How does a nanobody grip a patch where greasy side chains, exposed backbone groups and flexible positive charges lie side by side? Hydrophobic groups benefit from burial, but polar groups stripped of water need new partners. The target here was a toxin from Actinomycetes, possibly just one domain of it. All structures and binding effects were predictions drawn from modelled interfaces, and none was measured.

Target: MEVKDSALKHGVRPEDIRHALVNVIIVHFFDDYRMVVGPARDGSLLEVAVNRSSEVIHAMPVRPKFLRRK

Starting nanobody: QVQLQESGGGLVQAGDSLRLSCAASGRTSSIRFMGWFRQAPGKEREFVAASKSNNYIADSVKGRFTISRNNAKNTVYLQMNSLKPEDTAVYYCVAGSGRYYYRPDSDDYFEYWGQGTQVTVSS

Predicted starting complex, target first:
Amino acid sequence: MEVKDSALKHGVRPEDIRHALVNVIIVHFFDDYRMVVGPARDGSLLEVAVNRSSEVIHAMPVRPKFLRRK
Amino acid sequence: QVQLQESGGGLVQAGDSLRLSCAASGRTSSIRFMGWFRQAPGKEREFVAASKSNNYIADSVKGRFTISRNNAKNTVYLQMNSLKPEDTAVYYCVAGSGRYYYRPDSDDYFEYWGQGTQVTVSS
């Protein structure tokens, strides 16, 4: 797992990103990346974007739109 | 292949409690988590709760709903207390065999869904 600087700008620590990616609950598929929903170590849910090169490019507290399925 | 069977839905009054159950059968050793979504009329399905190593509850129901799991029976439970009319929805059991998705073309994450059980909360 490589975490890009852009993924750290919302203050989510790399350890919590890793925890979310190991404990995946929801995956949203987009053309150029996946948005993964999983928990931080304290149990709060994160949204984590992973690109096609398996790099983490975005992480923050989950927004409600990523807790829904069409 | 995993099959999910929900039970416990029904018609209740505001303030009542209800407990939903979901039993998994088939290739249950592949299940990584079990959980619940719900769909109110005219809305998309929304996350309610999931149980994996820990339990995760949507903010909209924290303090009122709890999730528990019996791994030996491959069964997940949703305890719904202090029910409100806005909790009225079809409740779906979900099970995932989730992994990291490190490759764009790798589709080794699967979600299995039950048929749903109706919960109706009257005022």

Numbering is sequential along each chain and follows no antibody scheme. Mutations always refer to the binder. Each round altered the running best, initially the starting nanobody, and a variant was carried forward only where stated.

Round 1 made F33R+E111F. In the binder, Phe33 of CDR1 rested on target Ile25, and Glu111 of CDR3 formed a salt bridge with target Arg69. The variant's predicted engagement with the target faded sharply. No reliable pose emerged. A charge beside Ile25 may have been costly, though the two mutations could not be separated.

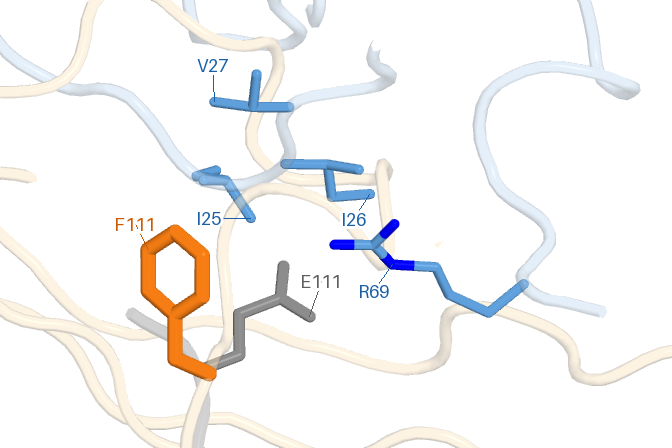
E111F on the earlier design's pose near target Ile26 and Arg69, with the old side chain gray, the new one orange and target residues blue. Dashes in these pictures mark polar contacts in a single prediction; the text follows the consensus of the predictions, so the two can differ.

Round 2 tried F33R+Y102G+Y109F. Besides the Phe33 contact, this involved two CDR3 tyrosines: binder Tyr102 had a backbone hydrogen bond with target Ser54, and Tyr109 covered target Val24 and Val27 while hydrogen-bonding to the Ile25 backbone. Next to the running best, the variant was predicted to bind far worse. Its placement was uncertain. F33R, common to both rounds, was a suspect, although glycine could also have loosened the loop.

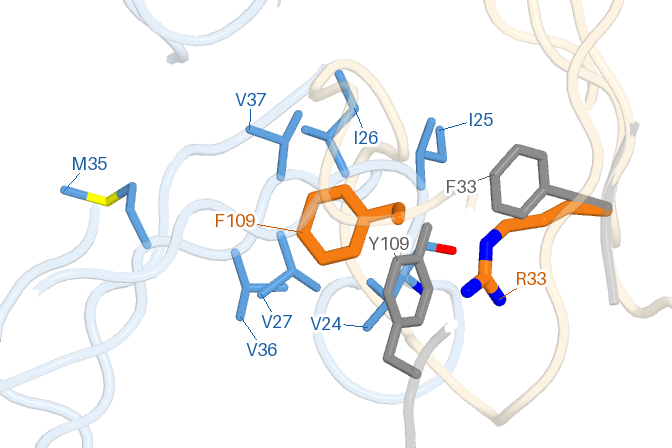
Y109F and F33R on the earlier pose, near target Val24, Ile25 and Val27.

Round 3 introduced K52A+R103E+S106W. Binder Lys52 in CDR2 hydrogen-bonded to the target's Val22 backbone, while Arg103 and Ser106 in CDR3 each had a backbone hydrogen bond with target Arg34. With these mutations, binding was expected to be much poorer. The model found no dependable arrangement, leaving truncation, charge reversal and added bulk all as possible causes.

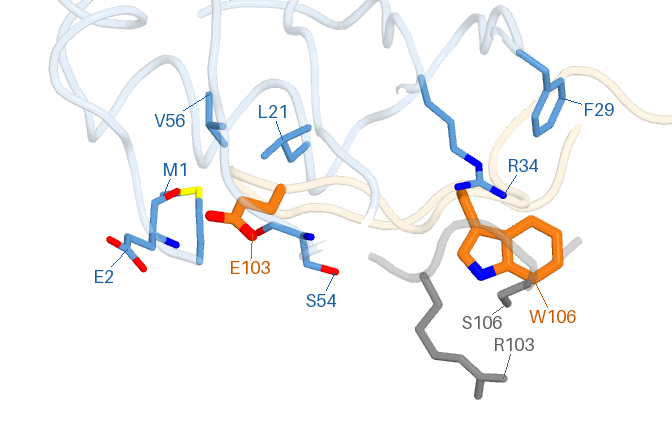
R103E and S106W on the earlier pose, near target Phe29, Arg34 and Ser54.

Round 4 combined I57Y+D105I+E111F. Binder Ile57 in CDR2 had no steady partner, Asp105 in CDR3 grazed target Arg52, and Glu111 held its salt bridge. In predicted binding, the advantage went to the variant, which became the running best. Phe111 lay against target Arg69, while Tyr57 and Ile105 made no lasting contact. Binder Lys52, Tyr102 and Tyr109 gained contacts with target Asn23, Val50 and Phe29, respectively, though some packing on target Arg52 and Arg69 was lost. The salt bridge was evidently dispensable, which added to the suspicion on F33R.

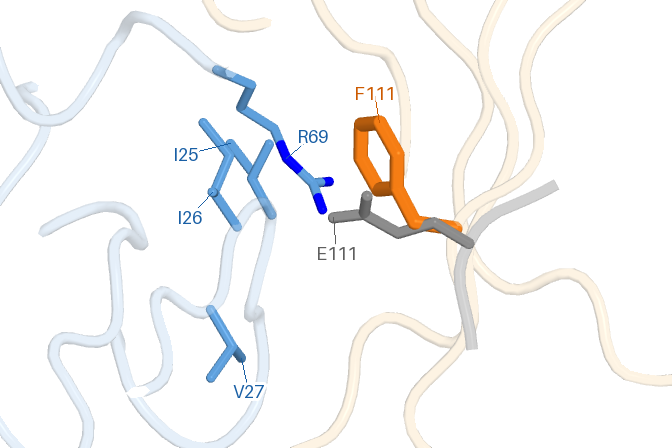
E111F beside target Ile25, Ile26, Val27 and Arg69.

Round 5 made F33Y+A50E+Y100D. Binder Phe33 and CDR2's Ala50 both touched target Ile25, and CDR3's Tyr100 now lay across target Val24, Val27, Arg34 and Val36. Modelled engagement fell steeply. No trustworthy pose was found. Two carboxylates facing a largely hydrophobic surface would probably be expensive to strip of water.

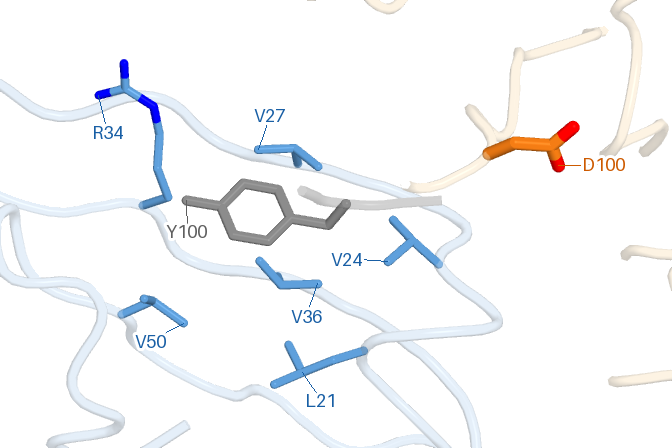
Y100D on the earlier pose, among target Val24, Val27, Arg34 and Val36.

Round 6 tested K52Y+R103F+F111V. Binder Lys52 hydrogen-bonded to target Asn23 and the Val22 backbone, Arg103 leaned on target Ser53, and Phe111 on target Arg69. The variant was predicted to bind better than the running best and replaced it. Tyr52 packed against target Asn23 and Val24, bonding to the latter's backbone, and Phe103 spread over target Tyr33, Arg34, Asn51 and Arg52. Val111 only brushed target Arg69, and binder Tyr102 left target Val50. The new aromatic packing plausibly outweighed these losses, as might shedding two positive charges near target arginines.

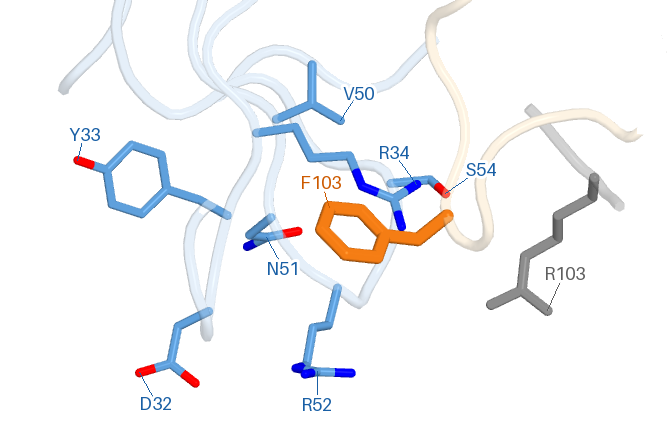
R103F near target Tyr33, Arg34, Asn51 and Arg52, with the old binder laid onto the new pose.

Round 7 paired A50G+R99K. Binder Ala50 sat on target Ile25, and Arg99 in CDR3 skimmed target Leu21 and Val24. Once these mutations were made, binding looked likely to be far poorer. The complex could not be modelled with confidence. Since lysine preserved the charge, the lost methyl group and added flexibility at position 50 were tempting but unproven explanations.

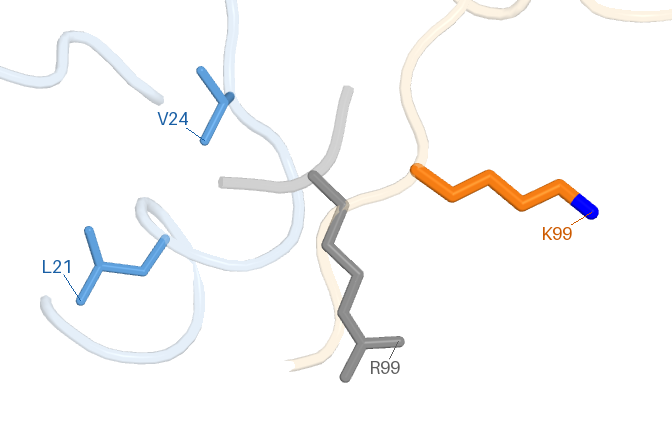
R99K beside target Leu21 and Val24.

Round 8 made Y52I+S106L. Binder Tyr52 contacted target Asn23 and Val24, while Ser106 no longer had a steady partner. The predicted comparison favored the variant, and it became the running best. Ile52 kept only the packing on Asn23, and Leu106 found no lasting contact. However, binder Arg32 and Ser53 gained hydrogen bonds to target Asn23. Removing the ring may have let these neighbors approach, so a mutation should be judged by its surroundings too.

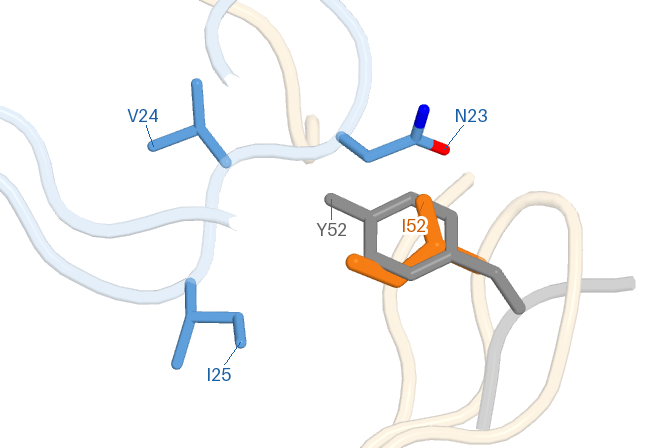
Y52I beside target Asn23, Val24 and Ile25.

Round 9 tried Y56I+R99V. Binder Tyr56 in CDR2 packed against target His19, Pro39 and Gly43, and Arg99 lightly touched target Leu21, Val22 and Val24. Predicted engagement weakened. Ile56 met target Pro39 and Leu45, Val99 met target Val24, and binder Phe103 and Asp107 picked up target Arg34. Yet binder Ser53 and Tyr100 lost backbone hydrogen bonds with target Asn23 and Leu21, and Tyr100 left target Val36. The new contacts apparently did not repay those losses.

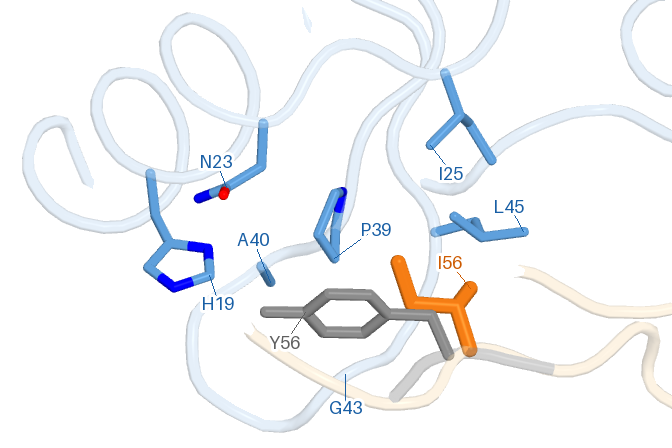
Y56I among target His19, Pro39, Gly43 and Leu45.

Round 10 introduced A50L+G98N+Y109F. Binder Ala50 touched target Ile25, CDR3's Gly98 paired backbone to backbone with target Val24, and Tyr109 covered target Val24, Val27 and Phe29. Beside the running best, the variant was computed to bind much worse. Its pose remained unresolved. Enlarging two tiny residues so close to the target may have crowded the interface.

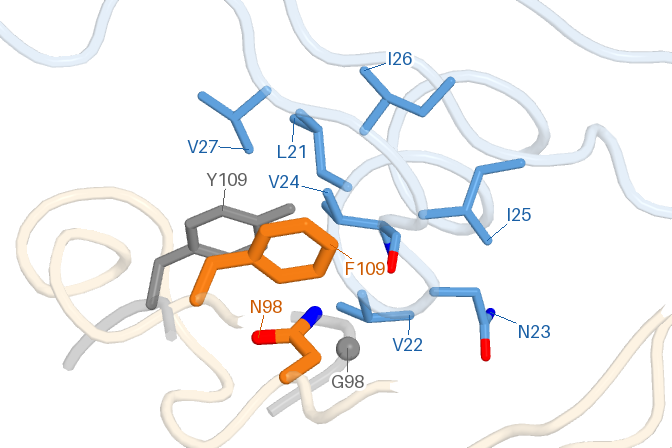
Y109F and G98N along the target stretch from Leu21 to Val27.

Round 11 combined R32L+Y57R+G98Q. Binder Arg32 in CDR1 hydrogen-bonded to target Asn23 and the Val22 backbone, Tyr57 grazed target Leu45, and Gly98 paired with target Val24. These mutations were expected to make binding far poorer. No convincing pose resulted. Leucine cannot supply arginine's side-chain hydrogen bonds, and glutamine may have obstructed the close backbone approach.

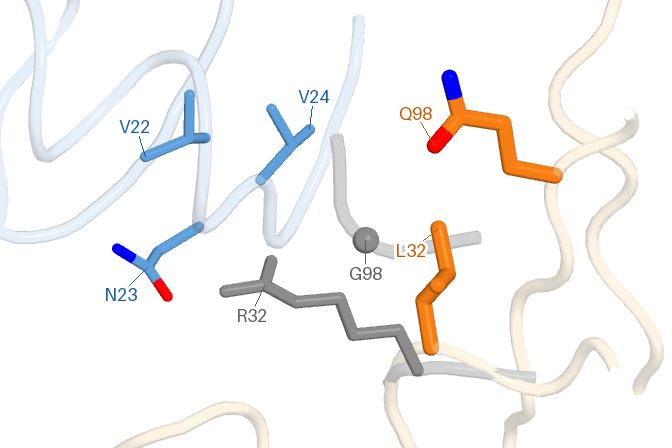
G98Q and R32L on the earlier pose, near target Val22, Asn23 and Val24.

Round 12 made Y56F+R99I+Y109E. Binder Tyr56 lay on target His19, Pro39 and Gly43, Arg99 was peripheral, and Tyr109 covered target Val24, Val27 and Phe29. The running best held a large advantage in predicted binding. The variant's position was uncertain. Exchanging a ring for a carboxylate over three hydrophobic residues seemed the likeliest cause.

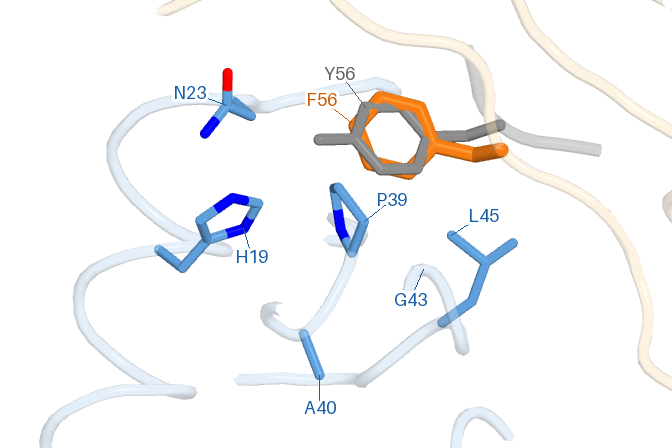
Y56F near target His19, Pro39 and Gly43.

Round 13 tested S53Y+Y100W+Y109F. Binder Ser53 in CDR2 hydrogen-bonded to target Asn23, Tyr100 packed on target Leu21, Val36 and Val50, and Tyr109 lay as before. Engagement was predicted to decline. Tyr53 had no steady contact, Trp100 traded target Val36 for Ser54, and Phe109 covered target Val24 through Val27 but left Phe29. Both of these CDR3 rings still packed, so the lost bonds to Asn23 may have mattered more.

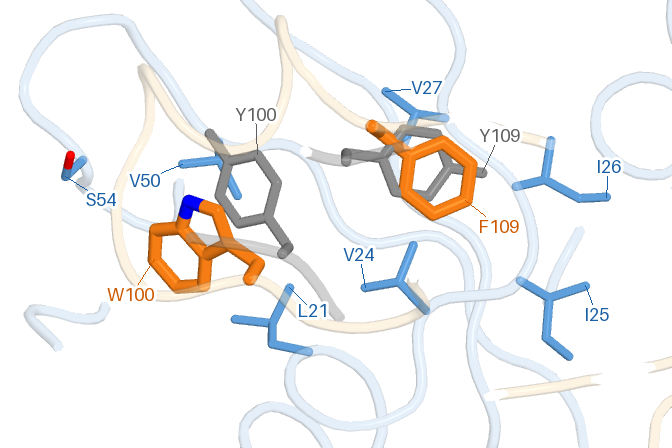
Y100W and Y109F near target Leu21, Val24, Val27 and Val50.

Round 14 paired I52D+L106Q. Binder Ile52 rested on target Asn23, and Leu106 had no stable contact. Relative to the running best, the variant was predicted to bind far worse. It could not be placed reliably. A short, charged side chain may have upset the hydrogen bonding around Asn23, though an indirect effect of Gln106 was not excluded.

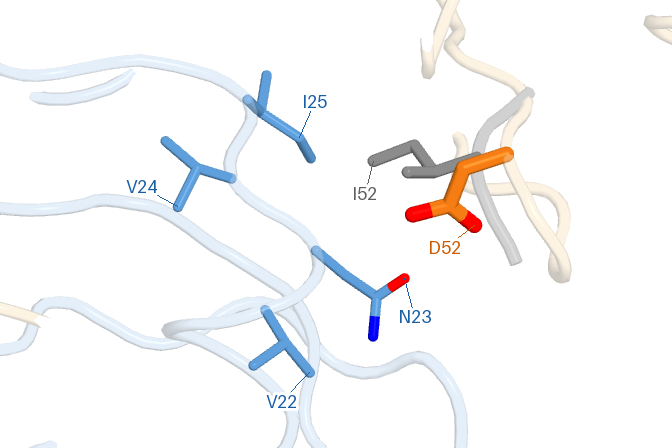
I52D on the earlier pose, near target Val22, Asn23, Val24 and Ile25.

Round 15 made R32G+Y57I. Binder Arg32 bonded to target Val22 and Asn23, and Tyr57 brushed target Leu45. With this pair, expected binding was much poorer. Neither new residue held a contact. Binder Ser53 also lost its backbone bond with target Asn23, despite new packing on target Ile25 and Arg34 elsewhere. Isoleucine had occupied position 57 at the start, so losing Arg32's hydrogen bonds seemed the stronger explanation.

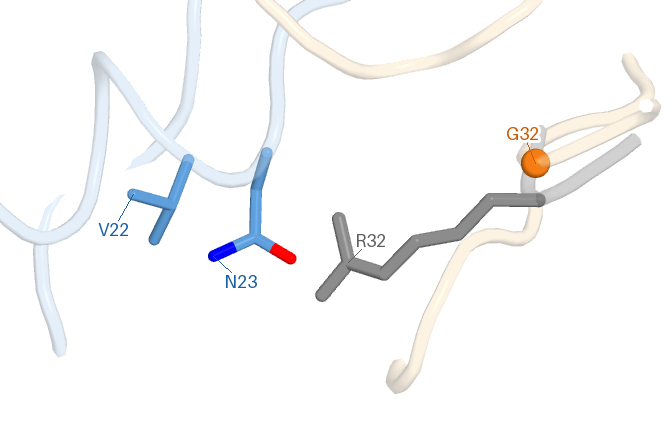
R32G beside target Val22 and Asn23.

Round 16 tried R99S+L106R+Y109H. Of these CDR3 residues, Arg99 skimmed target Leu21, Val22 and Val24, Leu106 had no regular partner, and Tyr109 covered target Val24, Val27 and Phe29. The prediction favored the running best by a wide margin. The binder adopted a different pose, with Ser99 pairing backbones with target Phe29 and neither Arg106 nor His109 engaged. A smaller, more polar ring may have failed to anchor the loop.

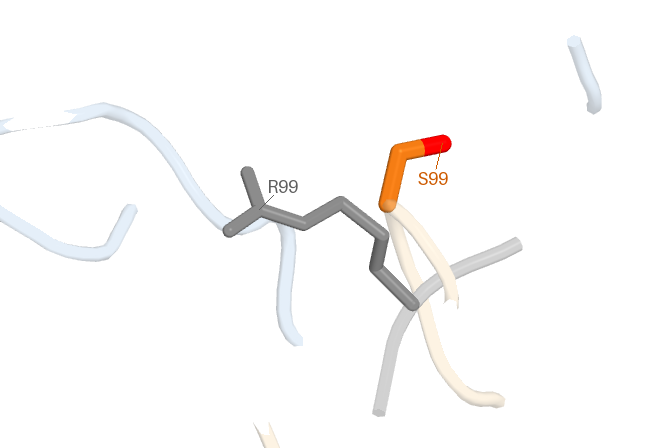
R99S, with the old binder laid onto the new pose and no target residue near enough to draw.

Round 17 introduced I52V+G98M+R99K. Binder Ile52 touched target Asn23, Gly98 paired with target Val24, and Arg99 made its glancing contacts. The variant's modelled engagement faded. The pose shifted: Val52 still met Asn23, but Met98 and Lys99 had no steady contacts. Binder Arg32 and Ser53 each lost a hydrogen bond to target Asn23, and Tyr100 lost its bond to target Leu21. A side chain at position 98 may have pushed the backbones apart, consistent with the earlier replacements there.

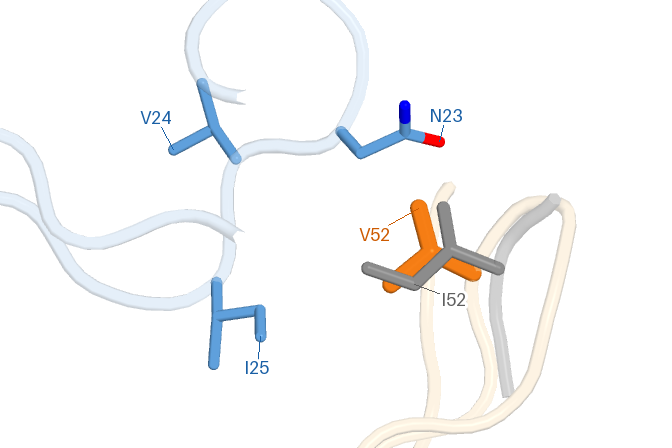
I52V beside target Asn23, Val24 and Ile25.

Round 18 combined S53T+Y56W+R99V. Binder Ser53 bonded to target Asn23, Tyr56 packed on target His19, Pro39 and Gly43, and Arg99 remained peripheral. Compared with the running best, the variant was predicted to bind far worse. No credible pose appeared. Val99 had been compatible with a pose in round 9, so extra bulk in CDR2 was a plausible cause.

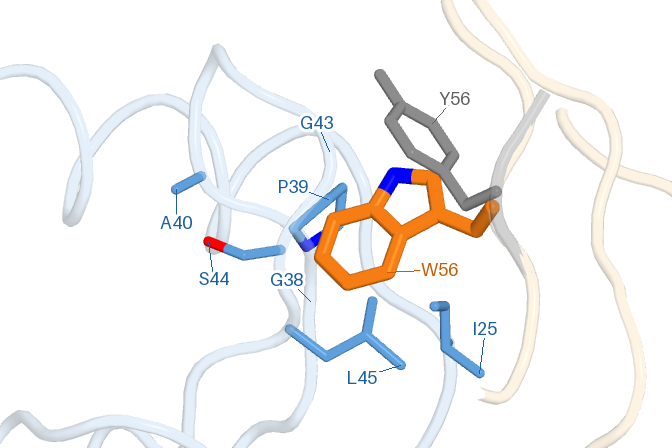
Y56W on the earlier pose, near target Pro39, Gly43 and Leu45.

The overall best came from round 8 and carried K52I+I57Y+R103F+D105I+S106L+E111V relative to the start. It was predicted to bind far better than the starting nanobody, with a confidently modelled interface.

Final nanobody: QVQLQESGGGLVQAGDSLRLSCAASGRTSSIRFMGWFRQAPGKEREFVAASISNNYYADSVKGRFTISRNNAKNTVYLQMNSLKPEDTAVYYCVAGSGRYYYFPILDDYFVYWGQGTQVTVSS

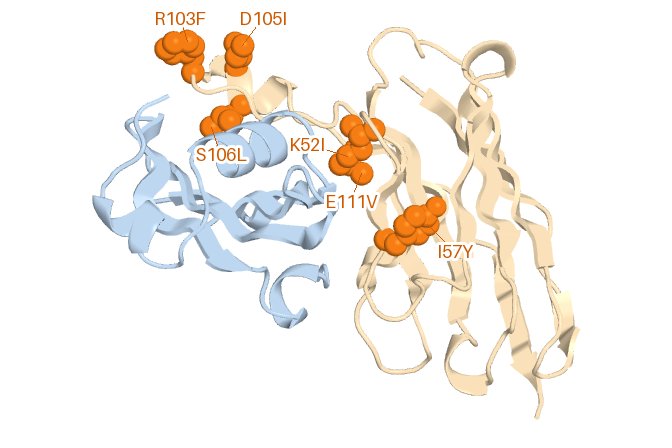
The whole final complex, with the target pale blue, the binder pale orange and side chains differing from the start as orange spheres.

Because mutations always came in groups, the preferences of individual positions remain inferences. The predictions favored hydrophobic cover for the target's Ile25 region: binder Phe33, framework Phe47 and a small Ala50 on Ile25 itself, with Tyr109 over target Val24, Val27 and Phe29. Binder Tyr100 covered target Leu21, Val36 and Val50, and Tyr56 lay against target His19, Pro39 and Gly43. The unmutated framework held the target's tail, including a salt bridge from binder Glu44 to target Arg68 and packing by binder Phe37 and Trp113 on target Arg69.

The target's loop around Asn23 called for closely placed hydrogen bonds. The predictions favored binder Arg32 and Ser53 as its partners, a hydrophobic Ile52 alongside, and Gly98 for backbone pairing with target Val24. Binder position 111 did not need an acid. The contacts did not explain the roles of binder Tyr57, Ile105 or Leu106, and Phe103's packing did not persist in the final model. The predictions disfavored variants that put charges against the hydrophobic patch, enlarged binder position 50, 53 or 98, or gave up the hydrogen bonds around target Asn23.